# Fitting a nanobody to a DUF1858 protein

How can a binder cover a greasy patch while accommodating the charged lysines beside it? This mostly helical site on a DUF1858 domain-containing protein from Facklamia poses that problem.

Target sequence: MNNQVNISQPVSQAVEGRPDLLNLLVEIGFTPLANPKMLATVGRLTSIKKGAKLINVPIDSIIQKLQWNGYEVIDTEEE

Starting nanobody: QVQLQESGGGLVQPGGSLTLSCAASGYITNNALLGWFRQAPGKENEGVAAITRGDTSPTYADSVKGRFTISRDNAKDTVYLRMNSLKPEDTAIYYCASIIYNRAANTFEIYWGQGTQVTVSS

The predicted pose of the binder on its target:
């Protein structure tokens, strides 16, 4: 089972077929993405990493919460 | 309040190039997303490209990756979309958009420009 979350991938792609991940992100602070229209628009143009800046939440906090919930966090845009 | 003014649309042949500009004024934070959406006839609004003021790593829709380039001139608060290798399916009204997180309302606010028509036709 693939438990990886790429924080630089568009959010809409990262949560596709993974409603538990979407719910977790909403609980963390991505509350507007519970609206399917927002997920289909904003979620296609931003990633978890960029979205964290948008909502002013430290990315390290989000990574920690993802890891506590059993996800392996990767970042294909590391620099 | 954010105001957005697009320019640069027009008619172009397939394979041609066009550059759109979006001048932003009013309240803009470093965390705001500025970008482009487009709407083709009979289709839903599609995100095209986005960039933040404080980030140099733009996001692109797969359909335009490699052909379109978004850039930002922070001194002018202007976002550009350089479109190369244009195809008939790129025909749409292109809207500049600003996406701001409203912490009090716990939602994204999207501010739209008036739109500029891009037509790719032989």
């Amino acid at each position: 089972m693939n438990n990886q979350v790429n924080i630089s991938q568009p959010v809409s792609q990262a949560v596709e077929g993974r409603p538990d991940l979407l719910n977790l992100l909403v609980e963390i602070g991505f509350t507007p993405l519970a609206n399917p229209k927002m997920l289909a628009t904003v979620g296609r143009l931003t990633s978890i990493k960029k979205g964290a800046k948008l909502i002013n939440v430290p990315i390290d906090s989000i990574i920690q919460k993802l890891q506590w919930n059993g996800y392996e966090v990767i970042d294909t845009e590391e620099e | 309040q954010v105001q957005l003014q697009e320019s640069g649309g027009g008619l172009v042949q397939p394979g041609g190039s066009l550059t759109l500009s979006c001048a932003a004024s009013g309240y803009i934070t470093n965390n705001a997303l500025l970008g482009w959406f487009r709407q083709a006839p009979g289709k839903e609004n599609e995100g095209v490209a986005a960039i933040t003021r404080g980030d140099t790593s733009p996001t692109y829709a797969d359909s335009v990756k490699g052909r379109f380039t978004i850039s930002r001139d922070n001194a002018k608060d202007t976002v550009y979309l350089r479109m190369n290798s244009l195809k008939p399916e790129d025909t749409a009204i292109y809207y500049c958009a600003s996406i701001i997180y409203n912490r009090a309302a716990n939602t994204f606010e999207i501010y739209w420009g008036q739109g500029t028509q891009v037509t790719v036709s032989s």

All structures are computed, and every outcome comes from a model's assessment of the interface rather than a measurement. Numbering is sequential along each chain, not by antibody convention, and residues are the binder's unless marked as the target's. Each mutant is built on, and compared with, the template: the best design so far.

## Mutant 1

Problem: Do p.Thr52Leu, p.Asp55Gly, p.Pro58Gly and p.Ile110Phe make a gain-of-binding mutant?

Solution: Yes, predicted binding improves, and all four enter the template. In CDR2, Leu52 makes new contacts with target Lys50 and Lys53, plausibly along their hydrocarbon stems. Target Lys50 trades its Asp55 salt bridge for hydrogen bonds with Thr59 and the Gly58 backbone. In CDR3, Phe110 covers target Met38 and Val42, as isoleucine does.

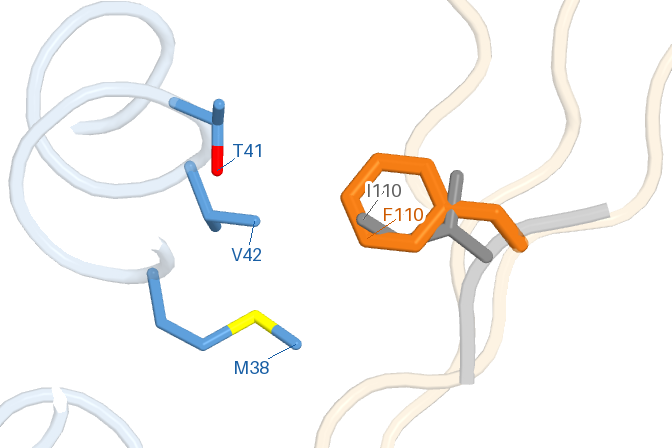
Substitution p.Ile110Phe (old side chain gray, new orange) with target Met38, Thr41 and Val42 (blue). These views use one predicted model apiece and draw its polar contacts as dashes; some don't hold up in repeat predictions, and the text doesn't count them.

## Mutant 2

Problem: How do p.Gly54Asn, p.Ile100Glu and p.Asn106Gly rate as modifications?

Solution: Harmful, the model predicts. The hydrogen bond from Asn106 to target Thr31 disappears, as do those from Gly58 and Arg103, perhaps outweighing Asn31's new ones. Positions 54 and 100 make little or no contact either way.

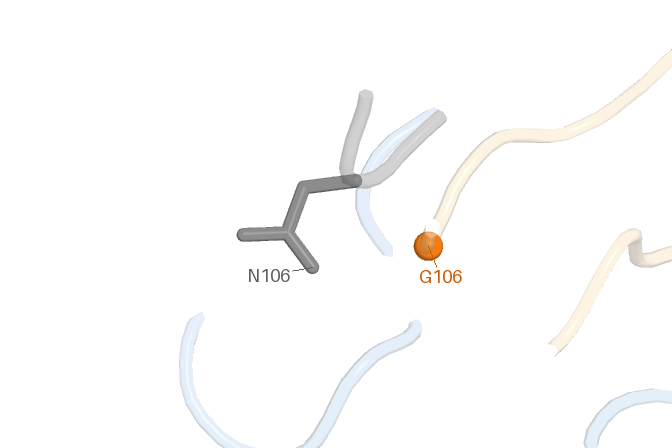
Substitution p.Asn106Gly, with the old binder laid onto the new pose.

## Mutant 3

Problem: With p.Asn31Val, p.Gly58Glu, p.Tyr101His and p.Arg103Tyr, is binding stronger or weaker?

Solution: Much weaker, as modelled, with no reliable placement of the binder. In the template's CDR3, Tyr101 rests against target Pro32 and Ile55, while Arg103 hydrogen-bonds to the latter's backbone. Both supports may suffer.

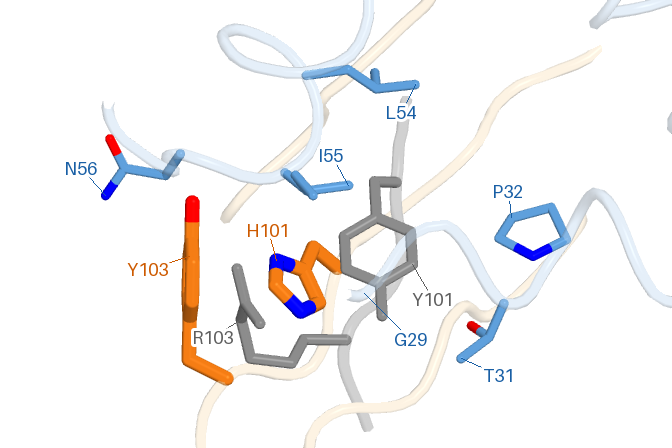
Substitutions p.Tyr101His and p.Arg103Tyr with target Pro32, Ile55 and Asn56.

## Mutant 4

Problem: Do p.Leu33Phe, p.Ser57Asp, p.Tyr101Trp and p.Asn106Lys tighten or loosen binding?

Solution: They loosen it greatly in the prediction, leaving the new contacts uncertain. CDR1's Leu33 ordinarily meets target Leu54, and larger side chains at 33 and 101 may crowd the interface.

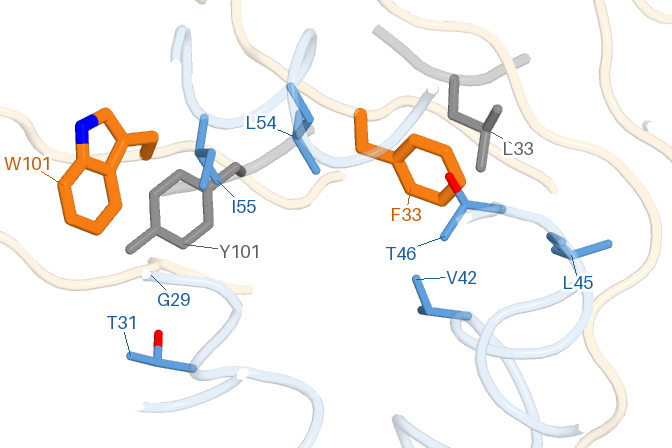
Substitutions p.Tyr101Trp and p.Leu33Phe with target Leu45, Leu54 and Ile55.

## Mutant 5

Problem: Would p.Asn31Tyr, p.Ser57Lys, p.Thr59Glu and p.Phe108Tyr raise or lower binding?

Solution: A steep fall is expected, and no dependable pose emerges. The template's Phe108 nestles among target Pro32, Met38, Val42, Leu54 and Ile55, where burying a hydroxyl could be costly. Thr59's hydrogen bond is also at risk.

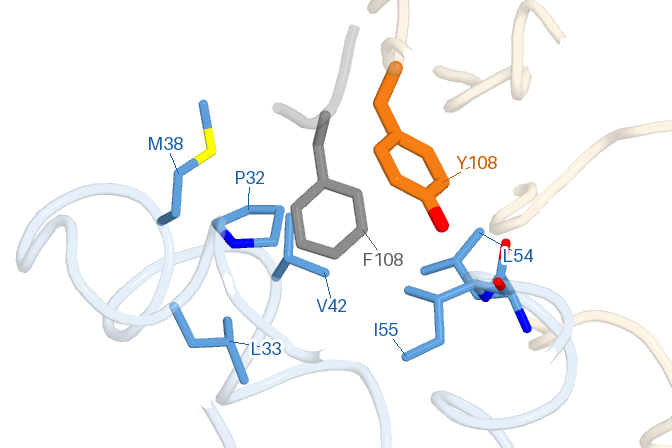
Substitution p.Phe108Tyr, overlaid on the template pose, with target Pro32, Met38 and Val42.

## Mutant 6

Problem: Would a mutant carrying p.Gly58Arg, p.Ile100Phe, p.Thr107Tyr and p.Phe108Pro bind less well than the template?

Solution: Yes, far less well by prediction, with its position unresolved. Proline probably cannot fill Phe108's space, and Arg58 could bring positive charge near target Lys50.

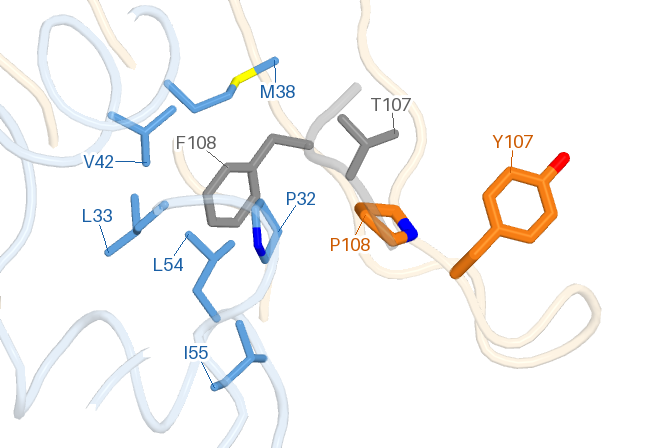
Substitutions p.Phe108Pro and p.Thr107Tyr, overlaid on the template pose, with target Pro32 and Met38.

## Mutant 7

Problem: Should p.Arg103Ala, p.Asn106Asp and p.Thr107Asp together count as a gain of binding?

Solution: No, a large loss is predicted, without a trustworthy structure. Alanine cannot reproduce Arg103's hydrogen bond, and aspartate lacks the donor group that Asn106 may offer target Thr31.

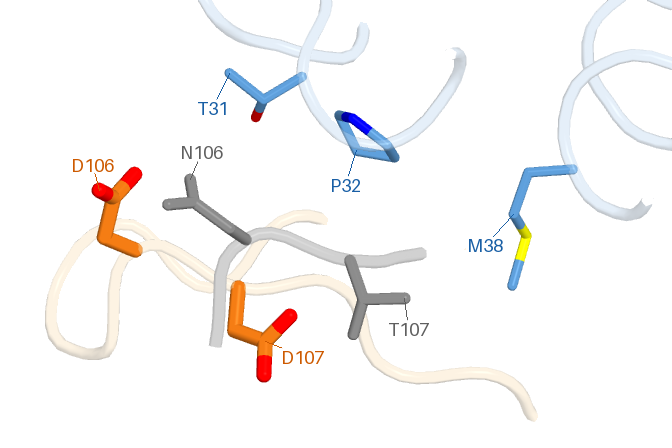
Substitutions p.Asn106Asp and p.Thr107Asp, overlaid on the template pose, with target Thr31, Pro32 and Met38.

## Mutant 8

Problem: How would you rate p.Ser57Asp, p.Ile100Ala, p.Asn106Asp and p.Phe108Arg?

Solution: Very harmful to predicted binding. The new arrangement is uncertain, but arginine would put a charge where Phe108 meets the target's nonpolar patch, a plausible penalty.

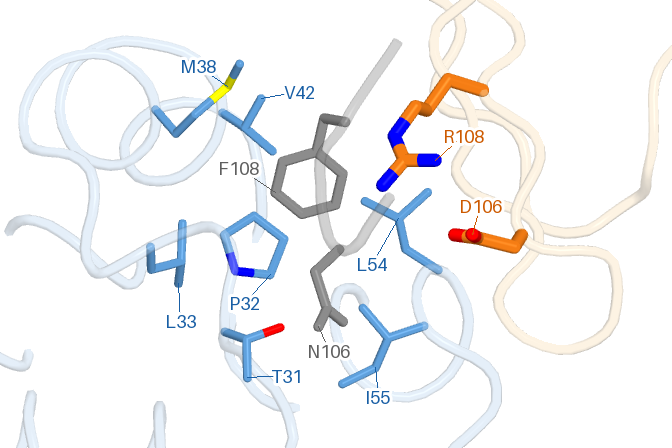
Substitutions p.Phe108Arg and p.Asn106Asp, overlaid on the template pose, with target Thr31, Met38 and Leu54.

## Mutant 9

Problem: Which word fits binding with p.Leu33Phe, p.Ser57Thr, p.Arg103Thr and p.Phe110Leu: stronger or weaker?

Solution: Far weaker, according to the model, which finds no convincing fit. Threonine lacks Arg103's reach toward the target backbone, and Phe33 may be too bulky beside target Leu54.

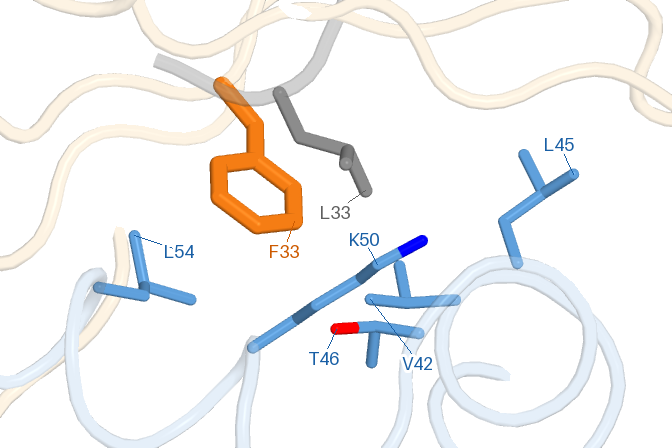
Substitution p.Leu33Phe with target Val42, Leu45 and Leu54.

## Mutant 10

Problem: With p.Leu33Trp, p.Arg103Gln and p.Asn106Val, is binding tightened or loosened?

Solution: Greatly loosened in the model, with no clear docking. Valine cannot form Asn106's side-chain hydrogen bond to target Thr31, and tryptophan may overfill Leu33's place.

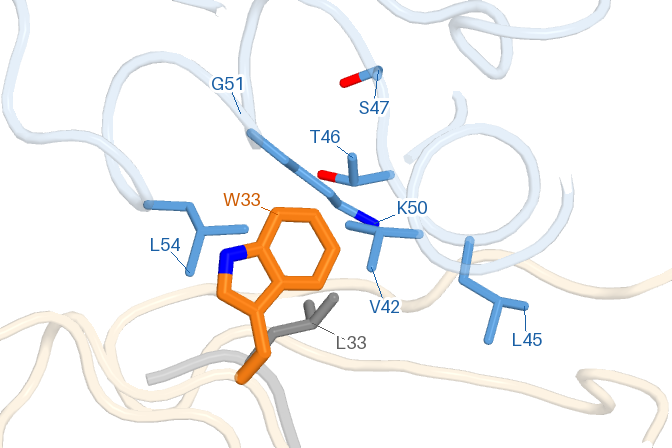
Substitution p.Leu33Trp, overlaid on the template pose, with target Leu45, Lys50 and Leu54.

## Mutant 11

Problem: Should p.Tyr101Thr, p.Arg103Leu, p.Phe108Leu and p.Phe110Met raise or lower binding?

Solution: They lower predicted binding sharply, and the geometry becomes doubtful. CDR3 gives up three aromatic rings facing the nonpolar patch, along with Arg103's hydrogen-bonding group. No single substitution can be blamed.

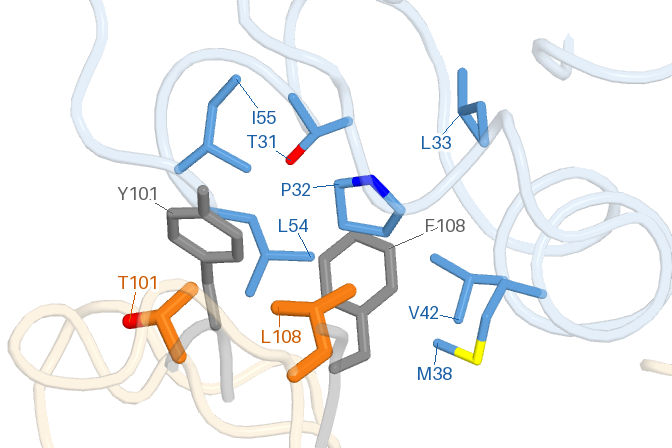
Substitutions p.Phe108Leu and p.Tyr101Thr with target Pro32, Val42 and Ile55.

## Mutant 12

Problem: Would the nanobody bind less well with p.Leu33Phe, p.Ser57Ile, p.Tyr101Asp and p.Arg103Leu?

Solution: Yes, computed binding is far poorer, and the contacts cannot be read reliably. Small, charged aspartate seems ill suited to replace Tyr101's ring against target Pro32 and Ile55.

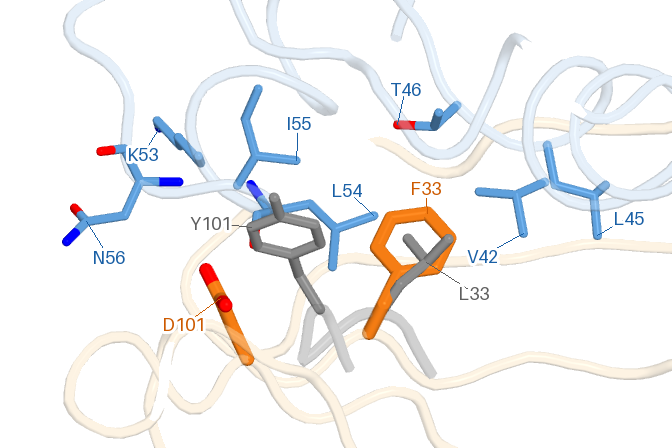
Substitutions p.Leu33Phe and p.Tyr101Asp, overlaid on the template pose, with target Leu54 and Ile55.

## Mutant 13

Problem: Do p.Asn31Gln, p.Ala32Leu, p.Leu52Asp and p.Asn106Tyr amount to a gain of binding?

Solution: No, the model predicts a large loss and settles on no pose. Aspartate might attract target Lys50 and Lys53, but it probably sacrifices Leu52's packing against them.

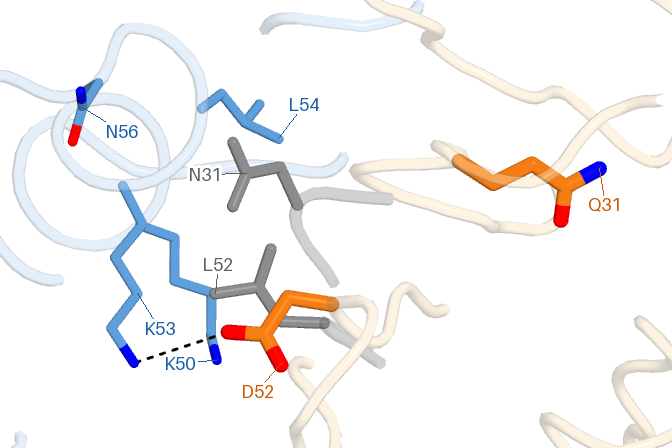
Substitutions p.Leu52Asp and p.Asn31Gln with target Lys50, Lys53 and Leu54.

## Mutant 14

Problem: How do p.Gly54Asn, p.Asn106Gly and p.Phe108Leu rate as modifications?

Solution: Beneficial, by prediction, and all three join the template. Leu108 keeps phenylalanine's partners except target Ile55, so a ring appears unnecessary here. Gly106 hydrogen-bonds to target Thr31 through its backbone, while Asn54 only grazes target Lys53. Asn31 gains hydrogen bonds to the backbone of target Lys53 and Leu54, which may contribute.

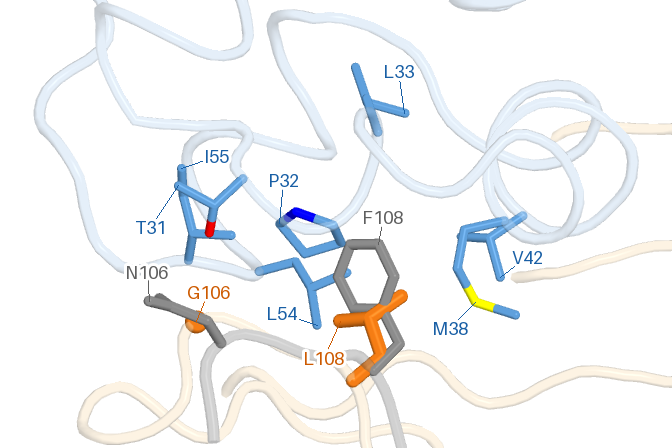
Substitutions p.Phe108Leu and p.Asn106Gly with target Thr31, Pro32, Met38 and Leu54.

## Mutant 15

Problem: Is binding stronger or weaker with p.Thr29Asp, p.Asn30Asp, p.Ile100Glu and p.Ala105Arg?

Solution: Stronger, as modelled, so the template takes all four. Contacts do not explain this: of these residues only Glu100 brushes the target, and Asn31 exchanges its hydrogen bonds for packing. The acids may attract the site's lysines from a distance. Every substitution from mutant 2 is now present, suggesting that context matters.

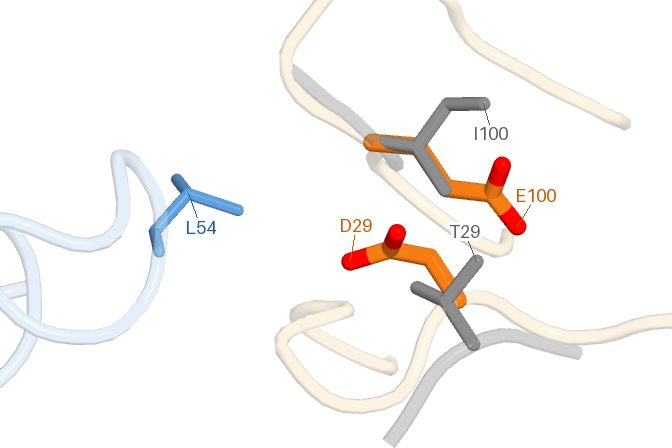
Substitutions p.Ile100Glu and p.Thr29Asp with target Leu54.

## Mutant 16

Problem: Do p.Ala32Gln, p.Leu52Ile, p.Tyr101Phe and p.Thr107Asn tighten or loosen binding?

Solution: They greatly loosen predicted binding. Ile52 and Phe101 keep their predecessors' contacts and add target Leu54, but Asn31 and Leu108 stop packing against that residue. Ser57 also loses its backbone hydrogen bond to target Lys50. Even conservative swaps may shift their neighbours.

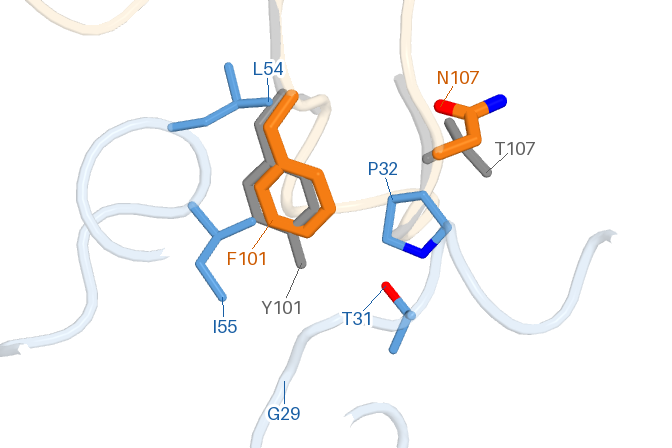
Substitutions p.Tyr101Phe and p.Thr107Asn with target Pro32, Leu54 and Ile55.

## Mutant 17

Problem: Would p.Gly58Pro, p.Gly106Asn, p.Leu108Phe and p.Phe110Ile raise or lower binding?

Solution: These reversions are expected to lower it. Phe108 reaches more of the patch and Ser57 gains a hydrogen bond to target Glu77. However, Asn106 meets target Thr31 without a hydrogen bond and Ile110 misses target Val42, losses that may matter more.

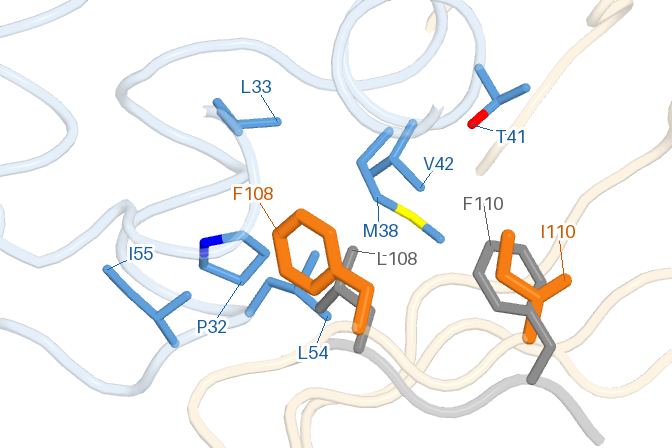
Substitutions p.Leu108Phe and p.Phe110Ile with target Met38, Val42 and Leu54.

## What the target wants

Mutant 15, which also carries the substitutions of mutants 1 and 14, is the best design, with predicted binding far better than the starting nanobody's.

Its sequence: QVQLQESGGGLVQPGGSLTLSCAASGYIDDNALLGWFRQAPGKENEGVAAILRNGTSGTYADSVKGRFTISRDNAKDTVYLRMNSLKPEDTAIYYCASIEYNRARGTLEFYWGQGTQVTVSS

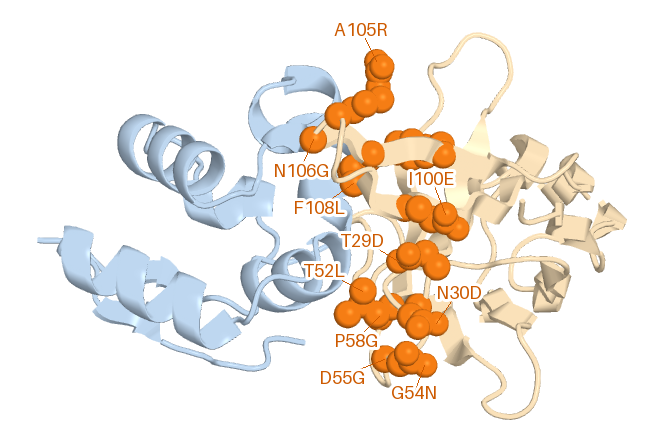
The whole complex, target pale blue and binder pale orange, with side chains that differ from the start as orange spheres.

The predictions favor nonpolar cover for the patch: Leu108 and Phe110 over target Met38 and Val42, Tyr101's ring against target Pro32 and Ile55, Leu33 on target Leu54, and Phe37 and Ala50 on target Leu45. Around it, they favor Leu52 along the target lysines and hydrogen bonds from Thr59, Arg103 and the backbones of Ser57 and Gly106. Acidic residues outside the interface may help.

Because substitutions come in groups, individual preferences remain inferences. With that caution, the predictions favor keeping Tyr101 and Arg103, and avoiding aromatic bulk at 33 and polar groups or proline at 108.